Side-chain swaps in a nanobody against a DUF4170 protein

The target is a DUF4170 domain-containing protein from Alphaproteobacteria.

Target sequence: MINGIQEEQVLYLVFGGELENITQKKMRNPDDIDVVGIFSSYSNAYDVWKEKSQQMVDNALMRYFVVDISRFPHYELGKE

Starting nanobody, numbered sequentially along the chain: EVQLVESGGGLVKPGGSLRLSCAASGFTGVPLLMAWFRQAPGKEREFVSAILRNGGTLYADSVKGRFTISRDNAKNSLYLQMNSLRAEDTAVYYCAALTLTENLRLYAYWGQGTLVTVSS

Backbone model:
């Protein structure tokens, strides 16, 4: 990294799975998580996320996420 | 306890090949993905390749067609076959794994790195 210039490798992970209930951010079975893909464009990741979410609209417990993993691995998703 | 241990680095001439290995232990399930990153002197760590839980792969543009990532789930091992090596591939190569907890927390694990030097 030279002064003030940033690397522009951007990576987005799309994954999803079934929550234990609609009010908790807790996965029913982490081994069954659907790891959909990694994308170099937010627009592509968003489109895939939207498609997956729409396919699962009849299951209120299914939830998909788009996560920026460009700096792999300093993310915590433990928001409520 | 999770451990990732890389091996297979060394000195190779331009055009040569190396195969890196990463032995994984201590995981309680299958990671969301495993990956190789590299860091050349004076540069930030950069993405090289990843393999997803479902077997899908992704490569940085700079290595497409020359590097191949693979995984042996029975041995909990990750591999990087590096062909047609160039001087710009000189770096410390790191194995990494990304996991997800039941509470939607992403954690990354890193190996210690293995040095690859491509030089005449």
């Amino acid at each position: 990294m030279i002064n003030g210039i940033q690397e522009e490798q951007v990576l987005y992970l799309v994954f999803g799975g079934e929550l234990e209930n609609i009010t908790q951010k807790k996965m029913r079975n982490p081994d069954d998580i659907d790891v959909v893909g990694i994308f170099s464009s937010y627009s592509n990741a968003y489109d895939v996320w939207k498609e997956k979410s729409q396919q699962m609209v009849d299951n209120a417990l299914m939830r998909y996420f788009v996560v920026d993993i460009s700096r792999f691995p300093h993310y915590e998703l433990g928001k409520e | 306890e999770v451990q990732l241990v890389e091996s297979g680095g060394g000195l190779v001439k331009p055009g040569g090949s190396l195969r890196l290995s990463c032995a994984a232990s201590g995981f309680t399930g299958v990671p969301l993905l495993m990956a190789w990153f590299r860091q050349a002197p004076g540069k930030e760590r950069e993405f090289v390749s990843a393999i997803l839980r479902n077997g899908g792969t992704l490569y940085a543009d700079s290595v497409k067609g020359r590097f191949t990532i693979s995984r042996d789930n029975a041995k909990n091992s990750l591999y990087l076959q590096m062909n047609s090596l160039r001087a710009e591939d000189t770096a410390v190569y790191y194995c990494a794994a990304l996991t997800l907890t039941e509470n939607l927390r992403l954690y990354a694990y890193w190996g210690q790195g293995t040095l690859v030097t491509v030089s005449s």

All structures and changes in binding described here come from computation, not experiment.

1. A96W+L104E+R105Y gives a predicted loss against the starting nanobody. In CDR3, Leu104 lies against target Lys25, Met27 and Phe65, whereas glutamate moves to Lys26 and Leu77 and hydrogen-bonds to the Met27 backbone. Position 96 trades target Phe72 for Ile69, and Tyr105 replaces a salt bridge to target Glu76 with a hydrogen bond. Putting a charge in a hydrophobic spot may be costly, but the whole binder shifts, and no single swap can be blamed.

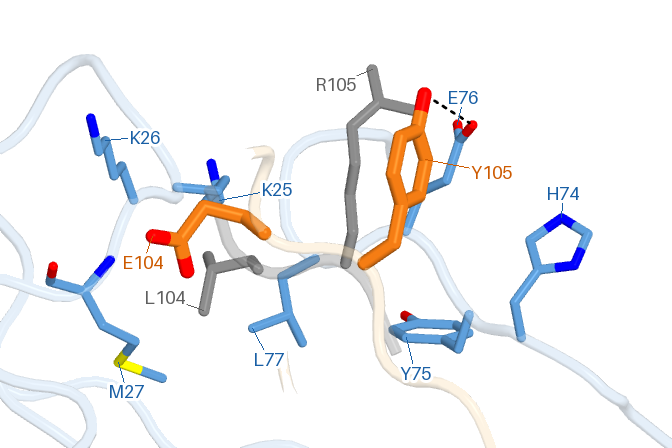
L104E and R105Y near target Lys25, Met27, Glu76 and Leu77, with old side chains gray, new ones orange and target residues blue. Here and below, any dashes link polar atoms that lie close in one sampled model; the text counts only contacts that most of the models share.

2. With L32V, predicted binding is essentially unchanged. This CDR1 residue keeps target Val35 and exchanges Ile33 for Leu13, plausibly an even trade of hydrophobic partners. The starting nanobody remains the best design so far.

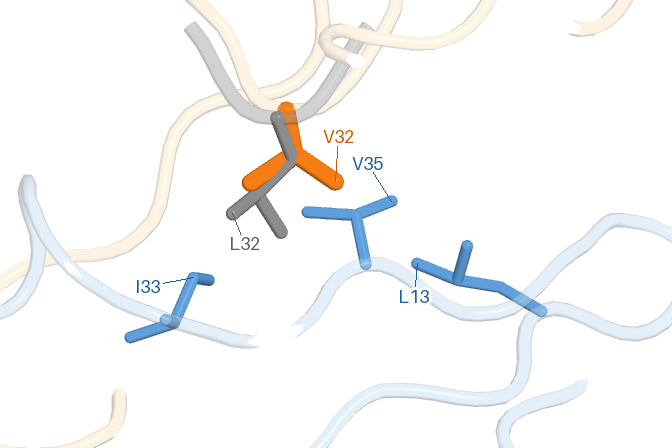
L32V beside target Leu13, Ile33 and Val35.

3. P31V increases predicted affinity and is carried forward. Neither side chain makes lasting contact with the target, but neighboring binder Val30 now reaches target Pro30, while binder Arg53 loses its hydrogen bond to that residue's backbone. The benefit seems indirect, perhaps because removing a rigid proline lets CDR1 settle differently.

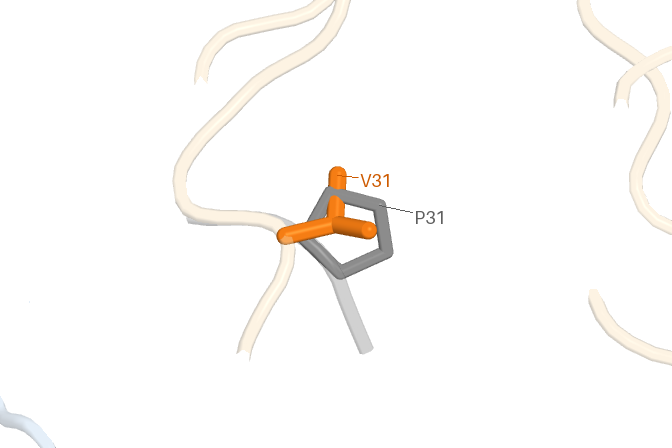
P31V, with no target residue near enough to draw.

4. L52I brings a predicted gain and is kept. Both isomers rest on Val35, Gly37 and Ile38 in a target strand. Elsewhere, binder Leu32 gains target Leu13 and binder Arg53 bonds to the backbone of target Ile33, though some other packing is lost. Isoleucine branches closer to the backbone, which may fit CDR2 better to this strand.

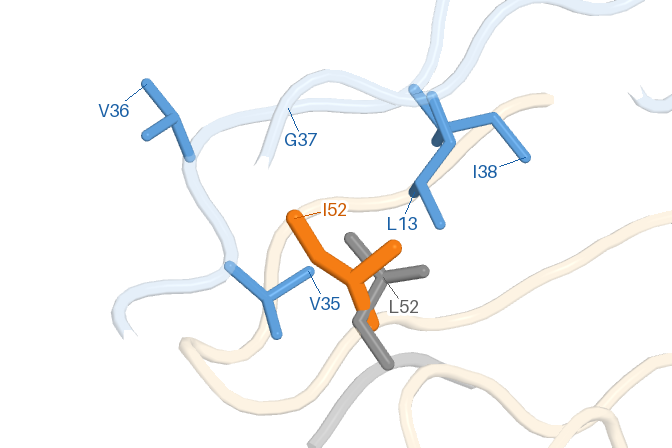
L52I with target Val35, Gly37 and Ile38.

5. For V30P+E102K+N103Y, predicted binding is improved, making this the best design so far. Binder Pro30 retains the valine's contacts with target Pro30 and Ile33. Tyr103 lies against target Lys26, which asparagine only grazes. Lys102 preserves the backbone hydrogen bond to target Met27 but brings a positive charge near Lys26. An aromatic ring along the lysine's carbon chain might outweigh that repulsion, although the swaps cannot be judged separately.

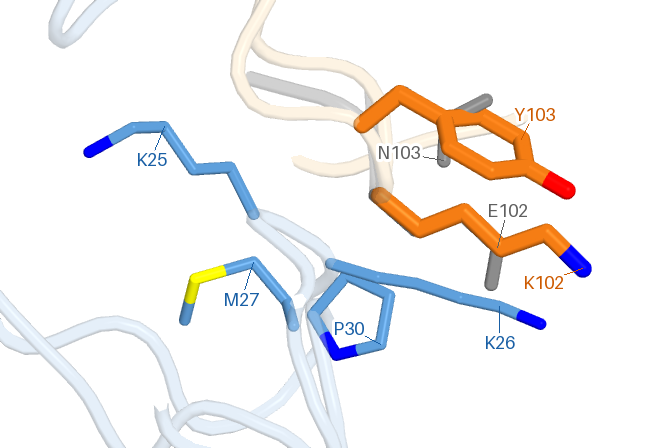
E102K and N103Y near target Lys25, Lys26, Met27 and Pro30.

6. A96F+Y103Q+L104K produces a large predicted loss. Lys104 forms a salt bridge with target Glu76 but gives up the leucine's packing against Met27 and Phe65. Gln103 hydrogen-bonds to target Glu20 and Met27, and Phe96 merely brushes target Ile69. The binder shifts, and its Leu32 leaves target Leu13 and Phe15. Together, the new polar bonds apparently fail to repay the lost hydrophobic contact.

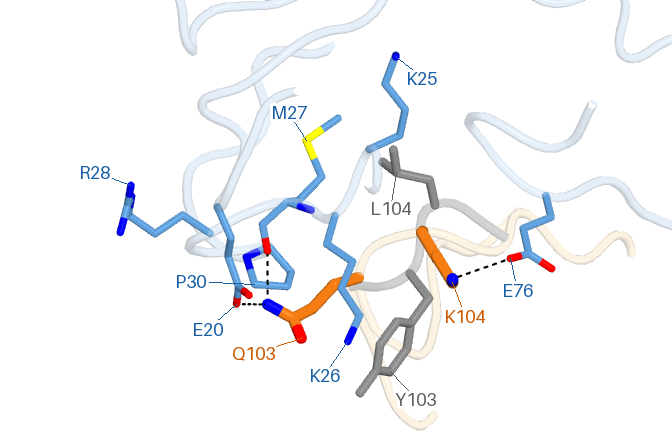
L104K and Y103Q among target Glu20, Lys26, Met27 and Glu76.

7. Predicted affinity decreases with T57M+L98F+Y103D. Phe98 touches target Ile69 and Phe72 as leucine does, but binder Leu33 and Phe37 both lose Phe72. Asp103 only skims target Lys26, where tyrosine packs, and Met57 finds no stable partner. Either crowding around Phe72 or the missing tyrosine could contribute, despite a new salt bridge from binder Lys102 to target Glu20.

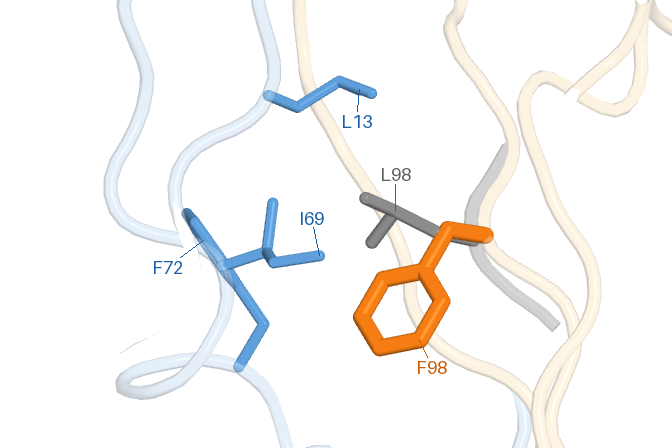
L98F beside target Leu13, Ile69 and Phe72.

8. L58F reduces predicted binding. Leucine at this CDR2 position meets target Ile38 and Phe39, while phenylalanine meets only Ile38. Binder Ile52 also loses target Gly37, and binder Asn54 loses its hydrogen bond to the backbone of target Val35. The larger ring may lift CDR2 off the strand.

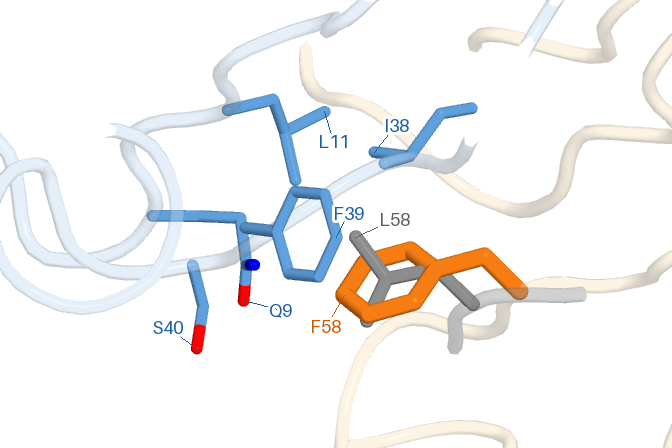
L58F near target Leu11, Ile38 and Phe39.

9. A35L leaves predicted affinity about level and is not kept. Leucine reaches target Phe72, which alanine hardly contacts, but binder Leu33 loses that same ring. One contact seems simply to replace another.

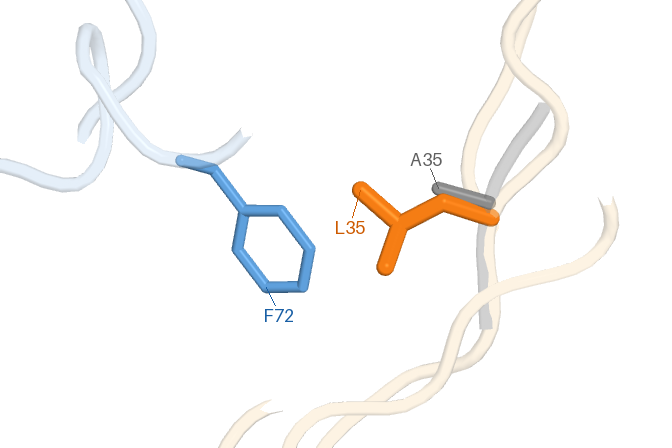
A35L next to target Phe72.

10. L98I makes no clear difference to predicted binding, so leucine stays. Both side chains sit against target Ile69 and Phe72, suggesting that this spot tolerates either branching pattern. A salt bridge appears between binder Arg105 and target Glu76 without evident benefit.

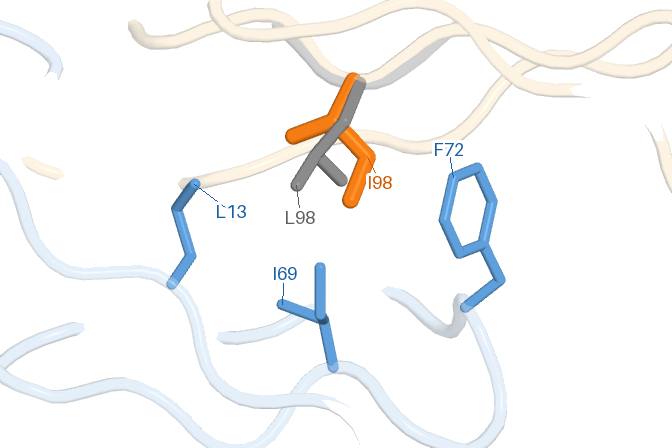
L98I with target Leu13, Ile69 and Phe72.

11. I52L, which restores the original residue, results in a predicted loss. Leucine covers the same target Val35, Gly37 and Ile38, and binder Leu106 even gains target Val67, so the contacts do not explain the outcome. It does agree with design 4: isoleucine is favored in both backgrounds.

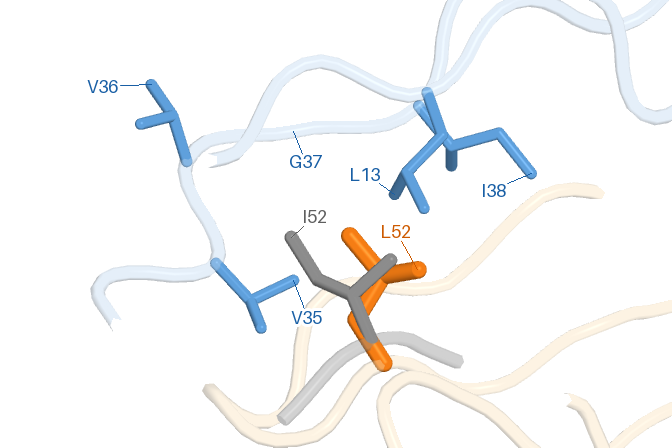
I52L with target Val35, Gly37 and Ile38.

12. With R53Y, predicted affinity falls. Arginine lies along target Ile33 and Val35 and donates a hydrogen bond to the Asp31 backbone. Tyrosine retains only Val35, and binder Leu32 also loses target Ile33. A long, flexible chain with a polar tip can probably pack and bond here in a way that a stiff ring cannot.

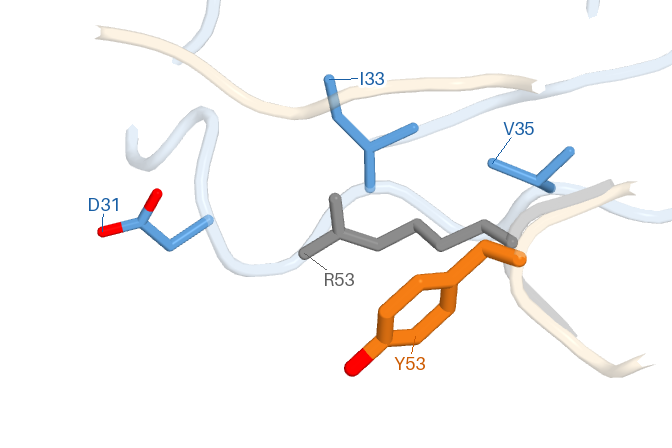
R53Y near target Asp31, Ile33 and Val35.

13. L58E lowers predicted affinity. Glutamate holds on to target Ile38 but not Phe39, and binder Leu98 loses target Ile69. A carboxylate is costly to strip of water, and these nonpolar neighbors likely offer little in return.

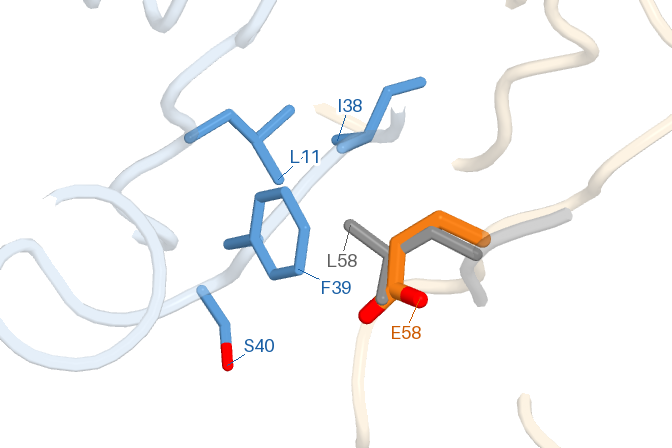
L58E beside target Ile38, Phe39 and Ser40.

14. After A50W, predicted binding is sharply reduced. Alanine scarcely reaches target Ile38, whereas tryptophan contacts Leu11, Ile38, Ile69 and Phe72. However, binder Leu33 loses target Leu13, and framework Phe47 loses target Gln9 and Leu11. The bulky ring may act as a wedge, making its own contacts at the expense of the surrounding fit.

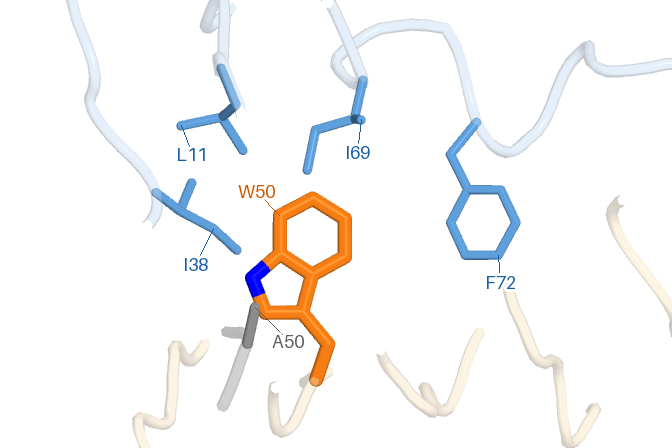
A50W among target Leu11, Ile38, Ile69 and Phe72.

15. L104D leads to a predicted loss. Aspartate sits by target Lys25 and Lys26 and makes a backbone hydrogen bond with Leu77, but the leucine's packing against Met27, Phe65 and Leu77 disappears. This lone swap supports what designs 1 and 6 only suggest: the site appears to prefer a hydrophobic side chain, even with lysines nearby.

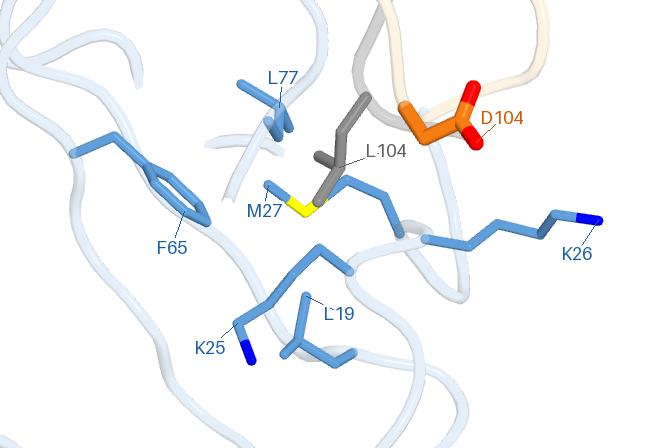
L104D near target Lys25, Lys26, Met27, Phe65 and Leu77.

16. Predicted binding weakens with L58T. The shorter threonine makes only glancing contact with target Leu11 and Ile38, while binder Ile52 and Leu98 lose target Gly37 and Ile69, respectively. Since aromatic, acidic and small polar replacements all fare worse, both the shape and the hydrophobicity of leucine seem to matter.

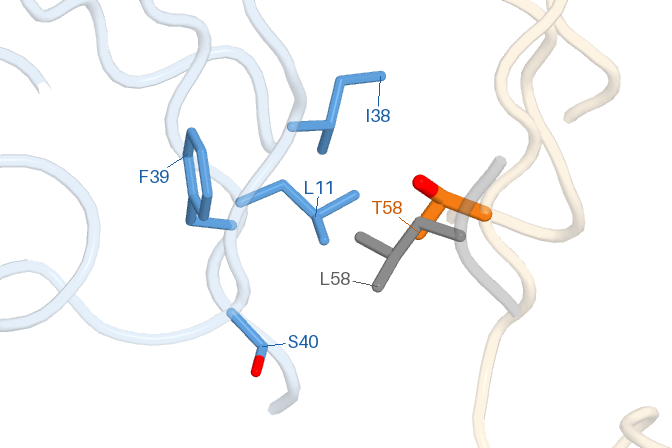
L58T beside target Leu11, Ile38 and Phe39.

17. L98F on its own decreases predicted affinity. Phenylalanine keeps target Phe72 but loses Ile69, and binder Leu33 moves from Phe72 to Ile69, as in design 7. Given that isoleucine is tolerated, the ring probably disturbs a cluster suited to a smaller aliphatic side chain.

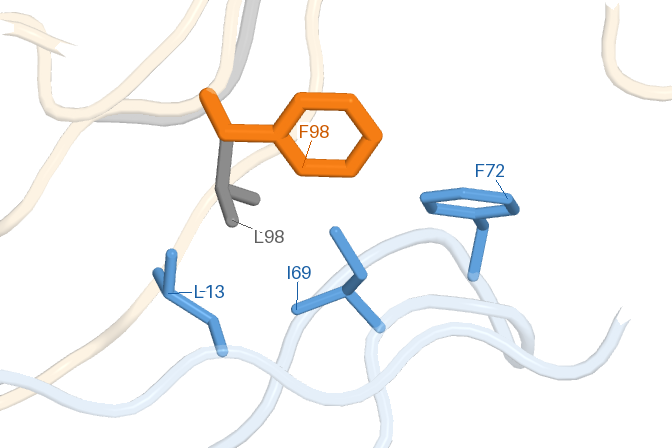
L98F with target Leu13, Ile69 and Phe72.

Design 5 is the best overall, carrying V30P+P31V+L52I+E102K+N103Y. Its predicted gain over the start is large, though confidence in its modelled interface is only moderate.

Final nanobody: EVQLVESGGGLVKPGGSLRLSCAASGFTGPVLLMAWFRQAPGKEREFVSAIIRNGGTLYADSVKGRFTISRDNAKNSLYLQMNSLRAEDTAVYYCAALTLTKYLRLYAYWGQGTLVTVSS

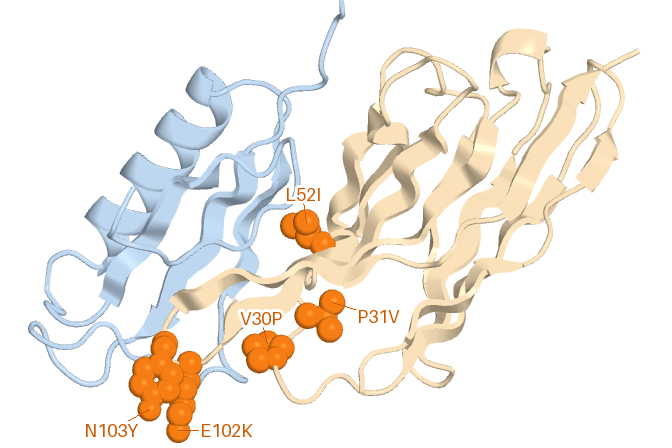
The final complex, with the target pale blue, the binder pale orange and side chains that differ from the start as orange spheres.

Against this target, the predictions favor a closely fitted, mostly hydrophobic surface. Along the target strand from Val35 to Phe39, they prefer isoleucine at binder position 52 and leucine at 58, with binder Arg53 and Asn54 hydrogen-bonding to the target backbone. Target Phe72 is surrounded by binder Leu33, Phe37, Leu98, Ala108 and Trp110, and position 98 accepts leucine or isoleucine. Binder Leu32 and Leu100 cover target Phe15 and Ile33, while binder Phe47 lies on target Gln9 and Leu11. At binder position 104, leucine is favored for its fit against target Met27, Phe65 and Leu77.

Valine is preferred to proline at binder position 31 despite having no steady contact, whereas binder Pro30, Lys102 and Tyr103 are supported only as a set. The predictions argue against tryptophan at 50, tyrosine at 53, phenylalanine at 58 or 98, threonine at 58, and charged replacements for Leu58 or Leu104. New salt bridges or bulkier side chains bring no predicted gain here when existing packing is lost along the way.